Our target was a helix-hairpin-helix DNA-binding motif class 1 domain-containing protein from a hydrothermal vent metagenome, or possibly one domain of it: MKRMTNVVLSVMMFCVTPLYSGLAWSGPVNINSADALTLAKELTGIGEKKAQAIVRYRDQNGPFTNIEALTNVKGISAKIIEKNKADLNL

We started from this 89-residue minibinder: SERELRRERKARINRAGDLLDSLIDLIEERYGVPAEAFMEIEDQFDDEADKISAQEPSLEEADRRLAFLVKKYIPKIITFAIAKAAASA

The predicted pose of the binder on its target:
Amino acid sequence: MKRMTNVVLSVMMFCVTPLYSGLAWSGPVNINSADALTLAKELTGIGEKKAQAIVRYRDQNGPFTNIEALTNVKGISAKIIEKNKADLNL
Amino acid sequence: SERELRRERKARINRAGDLLDSLIDLIEERYGVPAEAFMEIEDQFDDEADKISAQEPSLEEADRRLAFLVKKYIPKIITFAIAKAAASA
């Protein structure tokens, strides 16, 4: 039933890889430069309290070197990071 | 627009999460249960909120479903906090 859709998605991913870098999309949120309001508005599961904790953490500990380092912020689980991975950038 | 509706649904989910975070902060302050202890419950809330968003409800229906979800999770958090505080005694 959904095999035609899966085939199209597979071909799109396989053939689109070079075009992926040229596609216009809403840019992901930069975790090192975005303010707490932007983080809270653009990410799911991260409200103002957690967004402020992200900003405080990077202010105290320096910029994040990878997206997984967000788990060092109190109250942010790896599951939240995976859910937002496409919307996160350095 | 579809993008704006998605953003507004995210904002409503995040506001609901902030309410639960405020409760968890109060519990930590008053009962000494660390906020990290609630991480699995928060993950469960986030999963259910994502299911609501994935159904692409109207903003009014999203508010209604999220309010119900918050009402479901407040007593779960309180009950868990009481059990954790008692175990630490």

The site centred on two target loops, Leu43 to Gly47 and Lys74 to Ser77, flanked by helices bearing Lys49, Lys50, Lys79 and Lys83. The binder faced it with its first two helices. Every structure and effect on binding here was computed, so take each as a presumably sensible guess rather than a measurement.

Round one made two binder edits, Asp18→Tyr and Glu36→Pro. Asp18, on helix one, lay against target Gly47 and hydrogen-bonded to the backbone of Glu48; Glu36, on helix two, had no lasting partner. Predicted affinity was lower. The binder could not be placed reliably, and either a lost hydrogen bond or proline's strain on the helix might explain that.

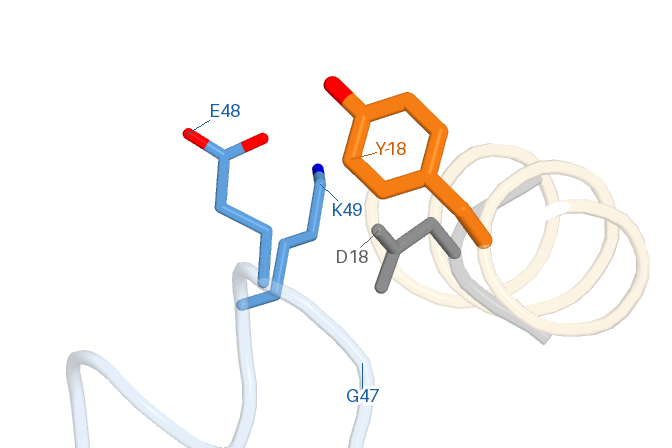
Asp18→Tyr, with the old side chain gray, the new one orange, and target Gly47, Glu48 and Lys49 blue. Throughout, dashed lines are the polar contacts of just the one model drawn; the text counts only contacts that most of the models share.

Round two paired Asn14→Ile with Glu42→Lys. From helix one, Asn14 hydrogen-bonded to the target backbone at Ala40, Leu43, Gly45 and Ile46, while binder Glu42, on helix two, formed a salt bridge with target Lys50. The pair was predicted to be harmful, with no dependable pose. Isoleucine's side chain cannot hydrogen-bond, and lysine could repel Lys50, so both were suspects.

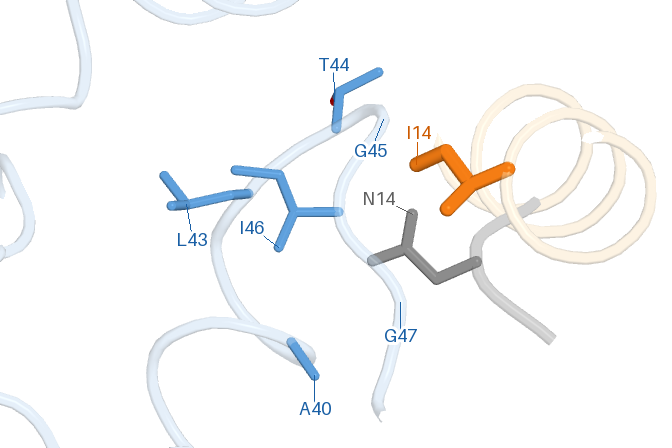
Asn14→Ile beside target Ala40 and Leu43 through Gly47.

In round three, Arg3→Glu changed a residue early in helix one that had no regular contact. The design scored level with the start. Glutamate found no partner either, probably explaining why reversing the charge mattered so little.

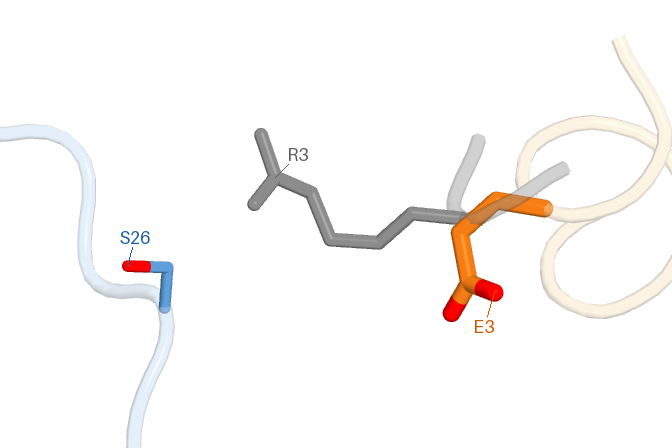
Arg3→Glu with target Ser26.

Round four tried Glu28→Gln on helix one, where the glutamate was salt-bridged to target Lys74. It was predicted to be harmless. Glutamine only grazed Lys74, while binder Asp47 gained a bridge to target Lys83, so the lost bridge may have been dispensable or compensated.

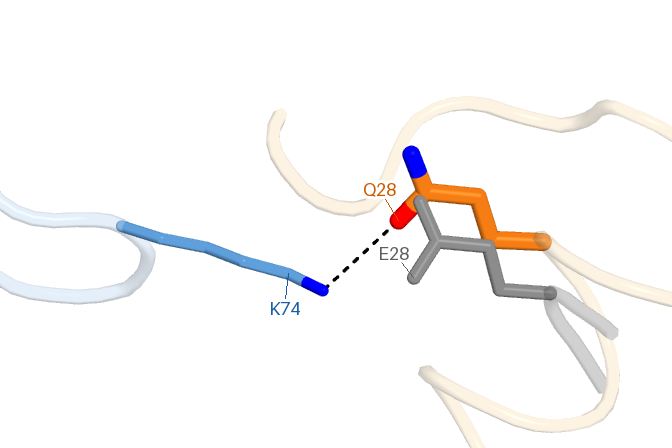
Glu28→Gln beside target Lys74.

Round five combined Asp18→Met and Glu28→Phe, replacing the partners of target Gly47, Glu48 and Lys74. This was expected to be a weaker binder, and its placement was uncertain. Since the Glu28 bridge had seemed expendable, I would suspect losing Asp18 or adding phenylalanine's bulk.

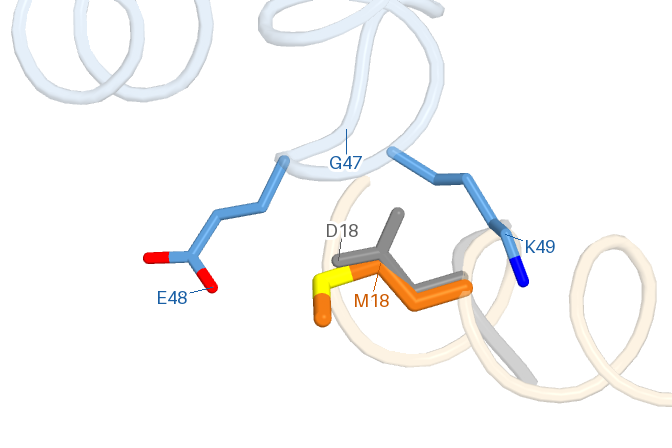
Asp18→Met near target Gly47, Glu48 and Lys49.

Round six brought Arg7→Lys on helix one and Asp46→Ser on helix two. The arginine had brushed target Lys41, and the aspartate Gly45, Ile80 and Lys83. Predicted affinity was essentially unchanged. Lys7 bridged to target Glu42, Ser46 hydrogen-bonded to target Lys83, and binder Asp47 bridged to that lysine too. The contacts did not explain why no gain followed.

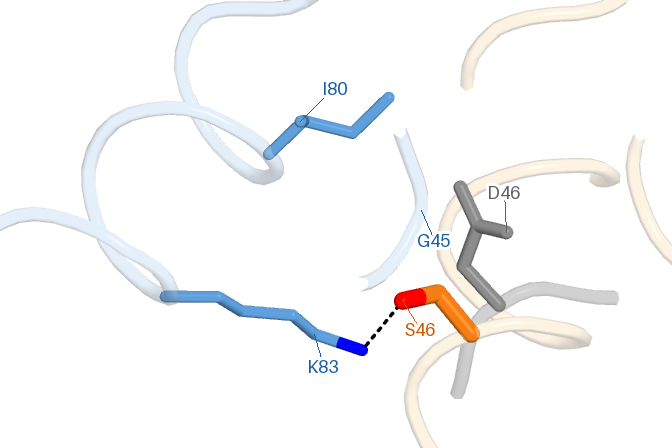
Asp46→Ser with target Gly45, Ile80 and Lys83.

Round seven revisited the unengaged arginine with Arg3→Lys. It scored alongside the start, which remained the current lead. The lysine skimmed target Ala24 and Ser26, presumably too lightly to matter.

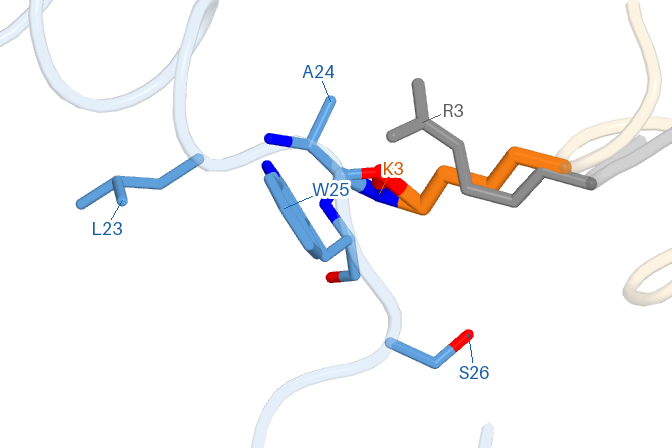
Arg3→Lys with target Leu23 through Ser26.

In round eight came Ser22→Gln and Glu28→Trp, both on helix one. Serine had lightly touched target Lys49, and glutamate had paired with Lys74. The variant was inferior by the score. No trustworthy complex emerged, though the larger side chains may have crowded those lysines.

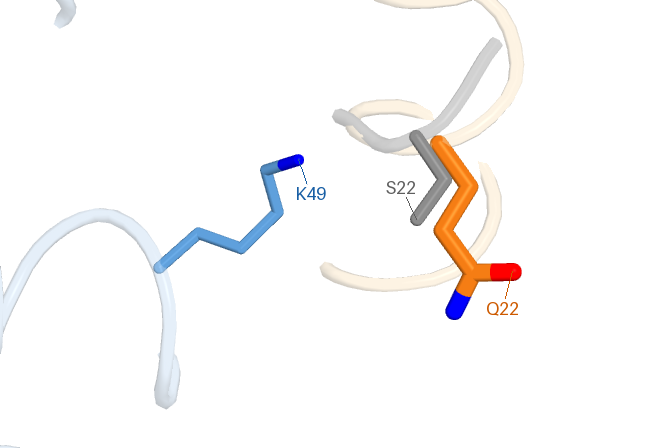
Ser22→Gln beside target Lys49.

Round nine made Met39→Tyr on helix two, where methionine rested against target Ser77. Predicted affinity was higher, and this became the current lead. Tyrosine lay along target Gly75, Ile76 and Ser77 and hydrogen-bonded to the Gly75 backbone, while binder Asp47 bridged to target Lys83. Glycine leaves a loop's backbone accessible, which plausibly suited a flat ring with a polar tip.

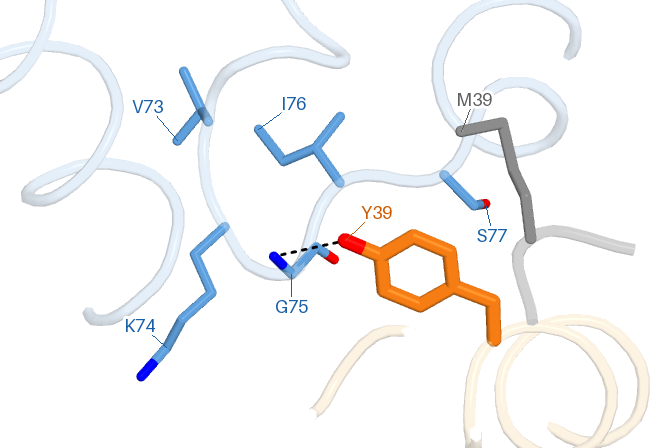
Met39→Tyr along target Val73 through Ser77.

With Tyr39 carried forward, round ten tried Asp50→Tyr, replacing a helix-two salt bridge to target Lys83. The edit was predicted to be neutral and was not kept. Tyr50 met target Thr44 instead, and binder Lys10 reached target Leu43, perhaps an even trade of charge pairing for packing.

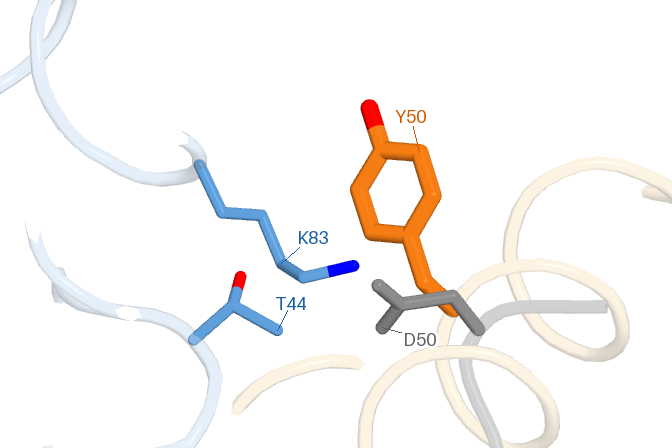
Asp50→Tyr with target Thr44 and Lys83.

Round eleven joined Tyr39→Trp to Asp50→Gly, altering the partners of the target's Gly75 loop and Lys83. It scored below the current lead and had no convincing pose. Tryptophan may have been too large, or glycine may have loosened the helix while giving up the bridge.

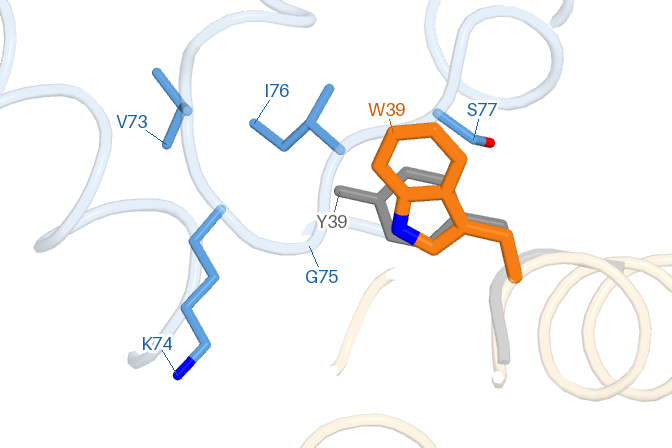
Tyr39→Trp along target Val73 through Ser77.

Round twelve made Glu36→Lys and Asp46→His. Glu36 had no steady partner, and Asp46 hydrogen-bonded through its own backbone to target Lys83. Predicted affinity was far higher, and both edits entered the current lead. His46 kept that bond and settled against target Gly45, while Lys36 stayed unengaged. A ring covering exposed backbone is a tempting explanation, but the charge changes could have contributed, and neither edit was tested alone.

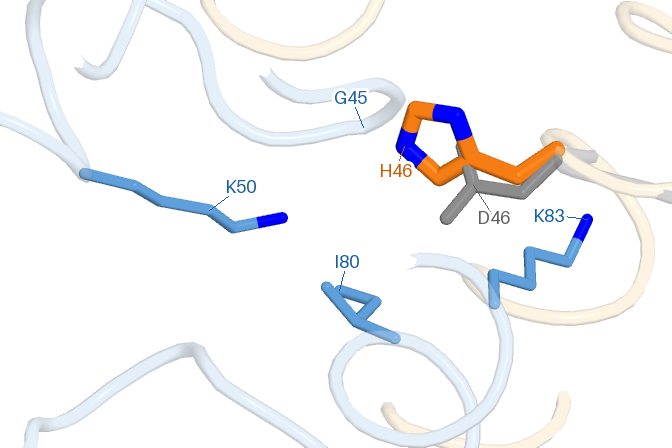
Asp46→His among target Gly45, Lys50, Ile80 and Lys83.

Round thirteen combined Asn14→Thr with Asp43→Gln. Asn14 held the backbone around target Gly45; Asp43, on helix two, hydrogen-bonded to target Ser77 and leaned on Lys79. The result was expected to be a much weaker binder, with no reliable placement. Threonine probably could not reproduce the amide's hydrogen bonds, though removing an acid near Lys79 may also have hurt.

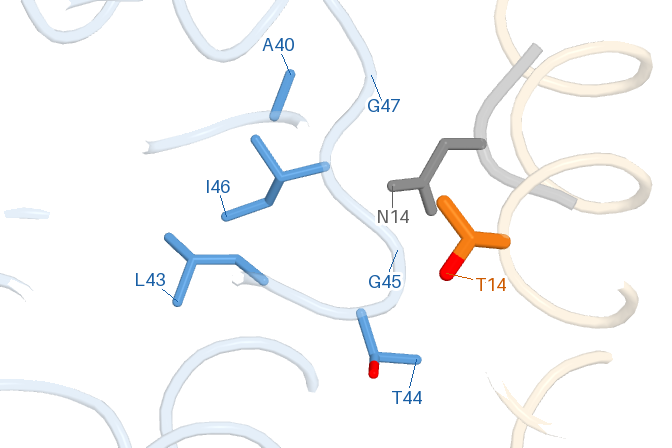
Asn14→Thr beside target Ala40 and Leu43 through Gly47.

Round fourteen tried Tyr39→Leu and Glu42→Asp, where the tyrosine covered the target's Gly75 loop and the glutamate bridged to Lys50. Together they were predicted to be helpful, and both were kept. Leu39 touched Gly75 without the hydrogen bond, and Asp42 retained the bridge. Binder Lys10 gained packing against target Glu42 and Leu43, as did binder Asp18 against target Glu48. Perhaps the shorter side chains let the binder sit closer.

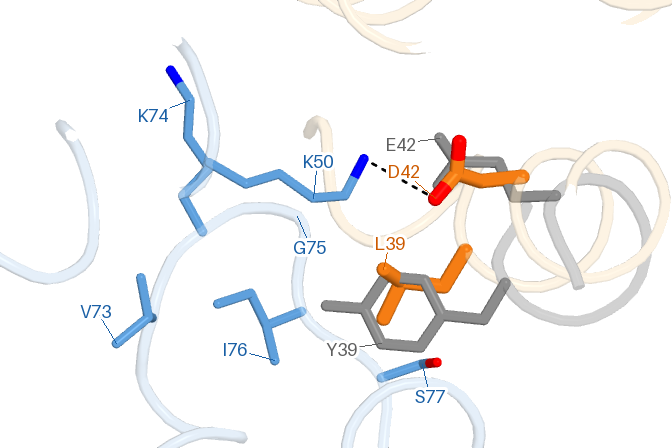
Tyr39→Leu and Glu42→Asp with target Lys50 and Val73 through Ser77.

Round fifteen made Asp18→Glu and Asp47→Trp. By then Asp18 hydrogen-bonded to the backbone of target Glu48 and Lys49, and Asp47, on helix two, bridged to target Lys79 and Lys83. The variant scored far below the current lead. Glu18 lost those bonds and pressed against the like-charged Glu48, while Trp47 found no stable contact. Binder Ser22 and His46 also came away from target Lys49 and Ile80, respectively. Repulsion, lost anchors or both could have been responsible.

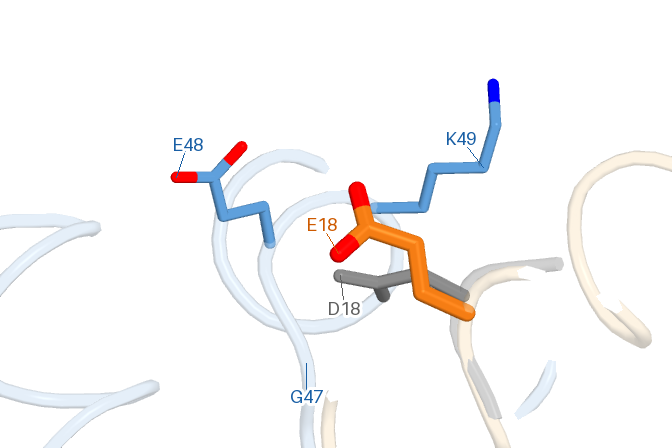
Asp18→Glu near target Gly47, Glu48 and Lys49.

Round sixteen tried Ser22→Thr, where serine lay against target Lys49. Predicted affinity held steady, and the current lead stayed. Threonine made the same contact, so its extra methyl apparently added little.

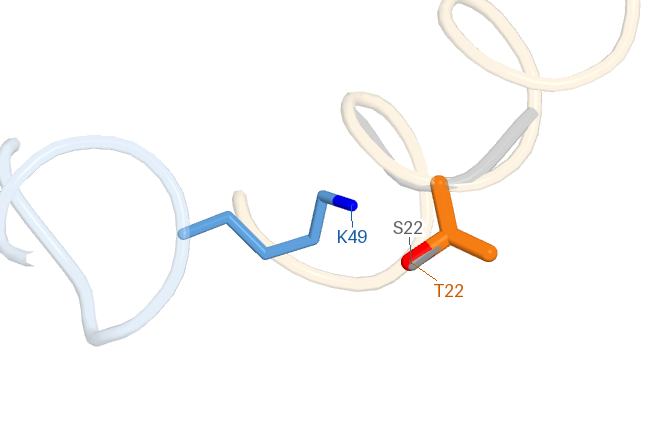
Ser22→Thr beside target Lys49.

The best design, then, came from round fourteen, carrying Glu36→Lys, Met39→Leu, Glu42→Asp and Asp46→His. It scored far above the start, with a confidently predicted interface, and read: SERELRRERKARINRAGDLLDSLIDLIEERYGVPAKAFLEIDDQFHDEADKISAQEPSLEEADRRLAFLVKKYIPKIITFAIAKAAASA

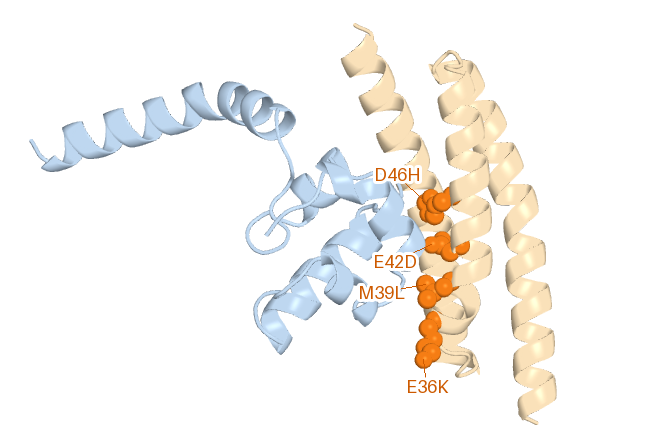
The final complex, with the target pale blue, the binder pale orange, and side chains that differ from the start as orange spheres.

So what did this target want? The predictions favored short polar side chains that bond to its exposed backbone: binder Asn14 and Asp18, with Lys10 alongside. Every design replacing Asn14 or Asp18 scored lower, although each carried a second edit.

They also favored acids facing the target's lysines: binder Asp21 and Asp42 at Lys50, Asp25 at Lys49 and Lys74, and Asp47 at Lys79 and Lys83, with Asp43 bonding to target Ser77. The bridges from binder Glu28 and Asp50 seemed more negotiable. Over the target's loop glycines, the preferred designs put leucine or tyrosine at binder position 39 and histidine at 46, the latter accompanied by Lys36.

As far as paired edits could show, the predictions argued against a positive charge facing Lys50, a longer acid beside target Glu48, bulky aromatics at binder positions 28 and 47, tryptophan at 39, and proline or glycine in helix two.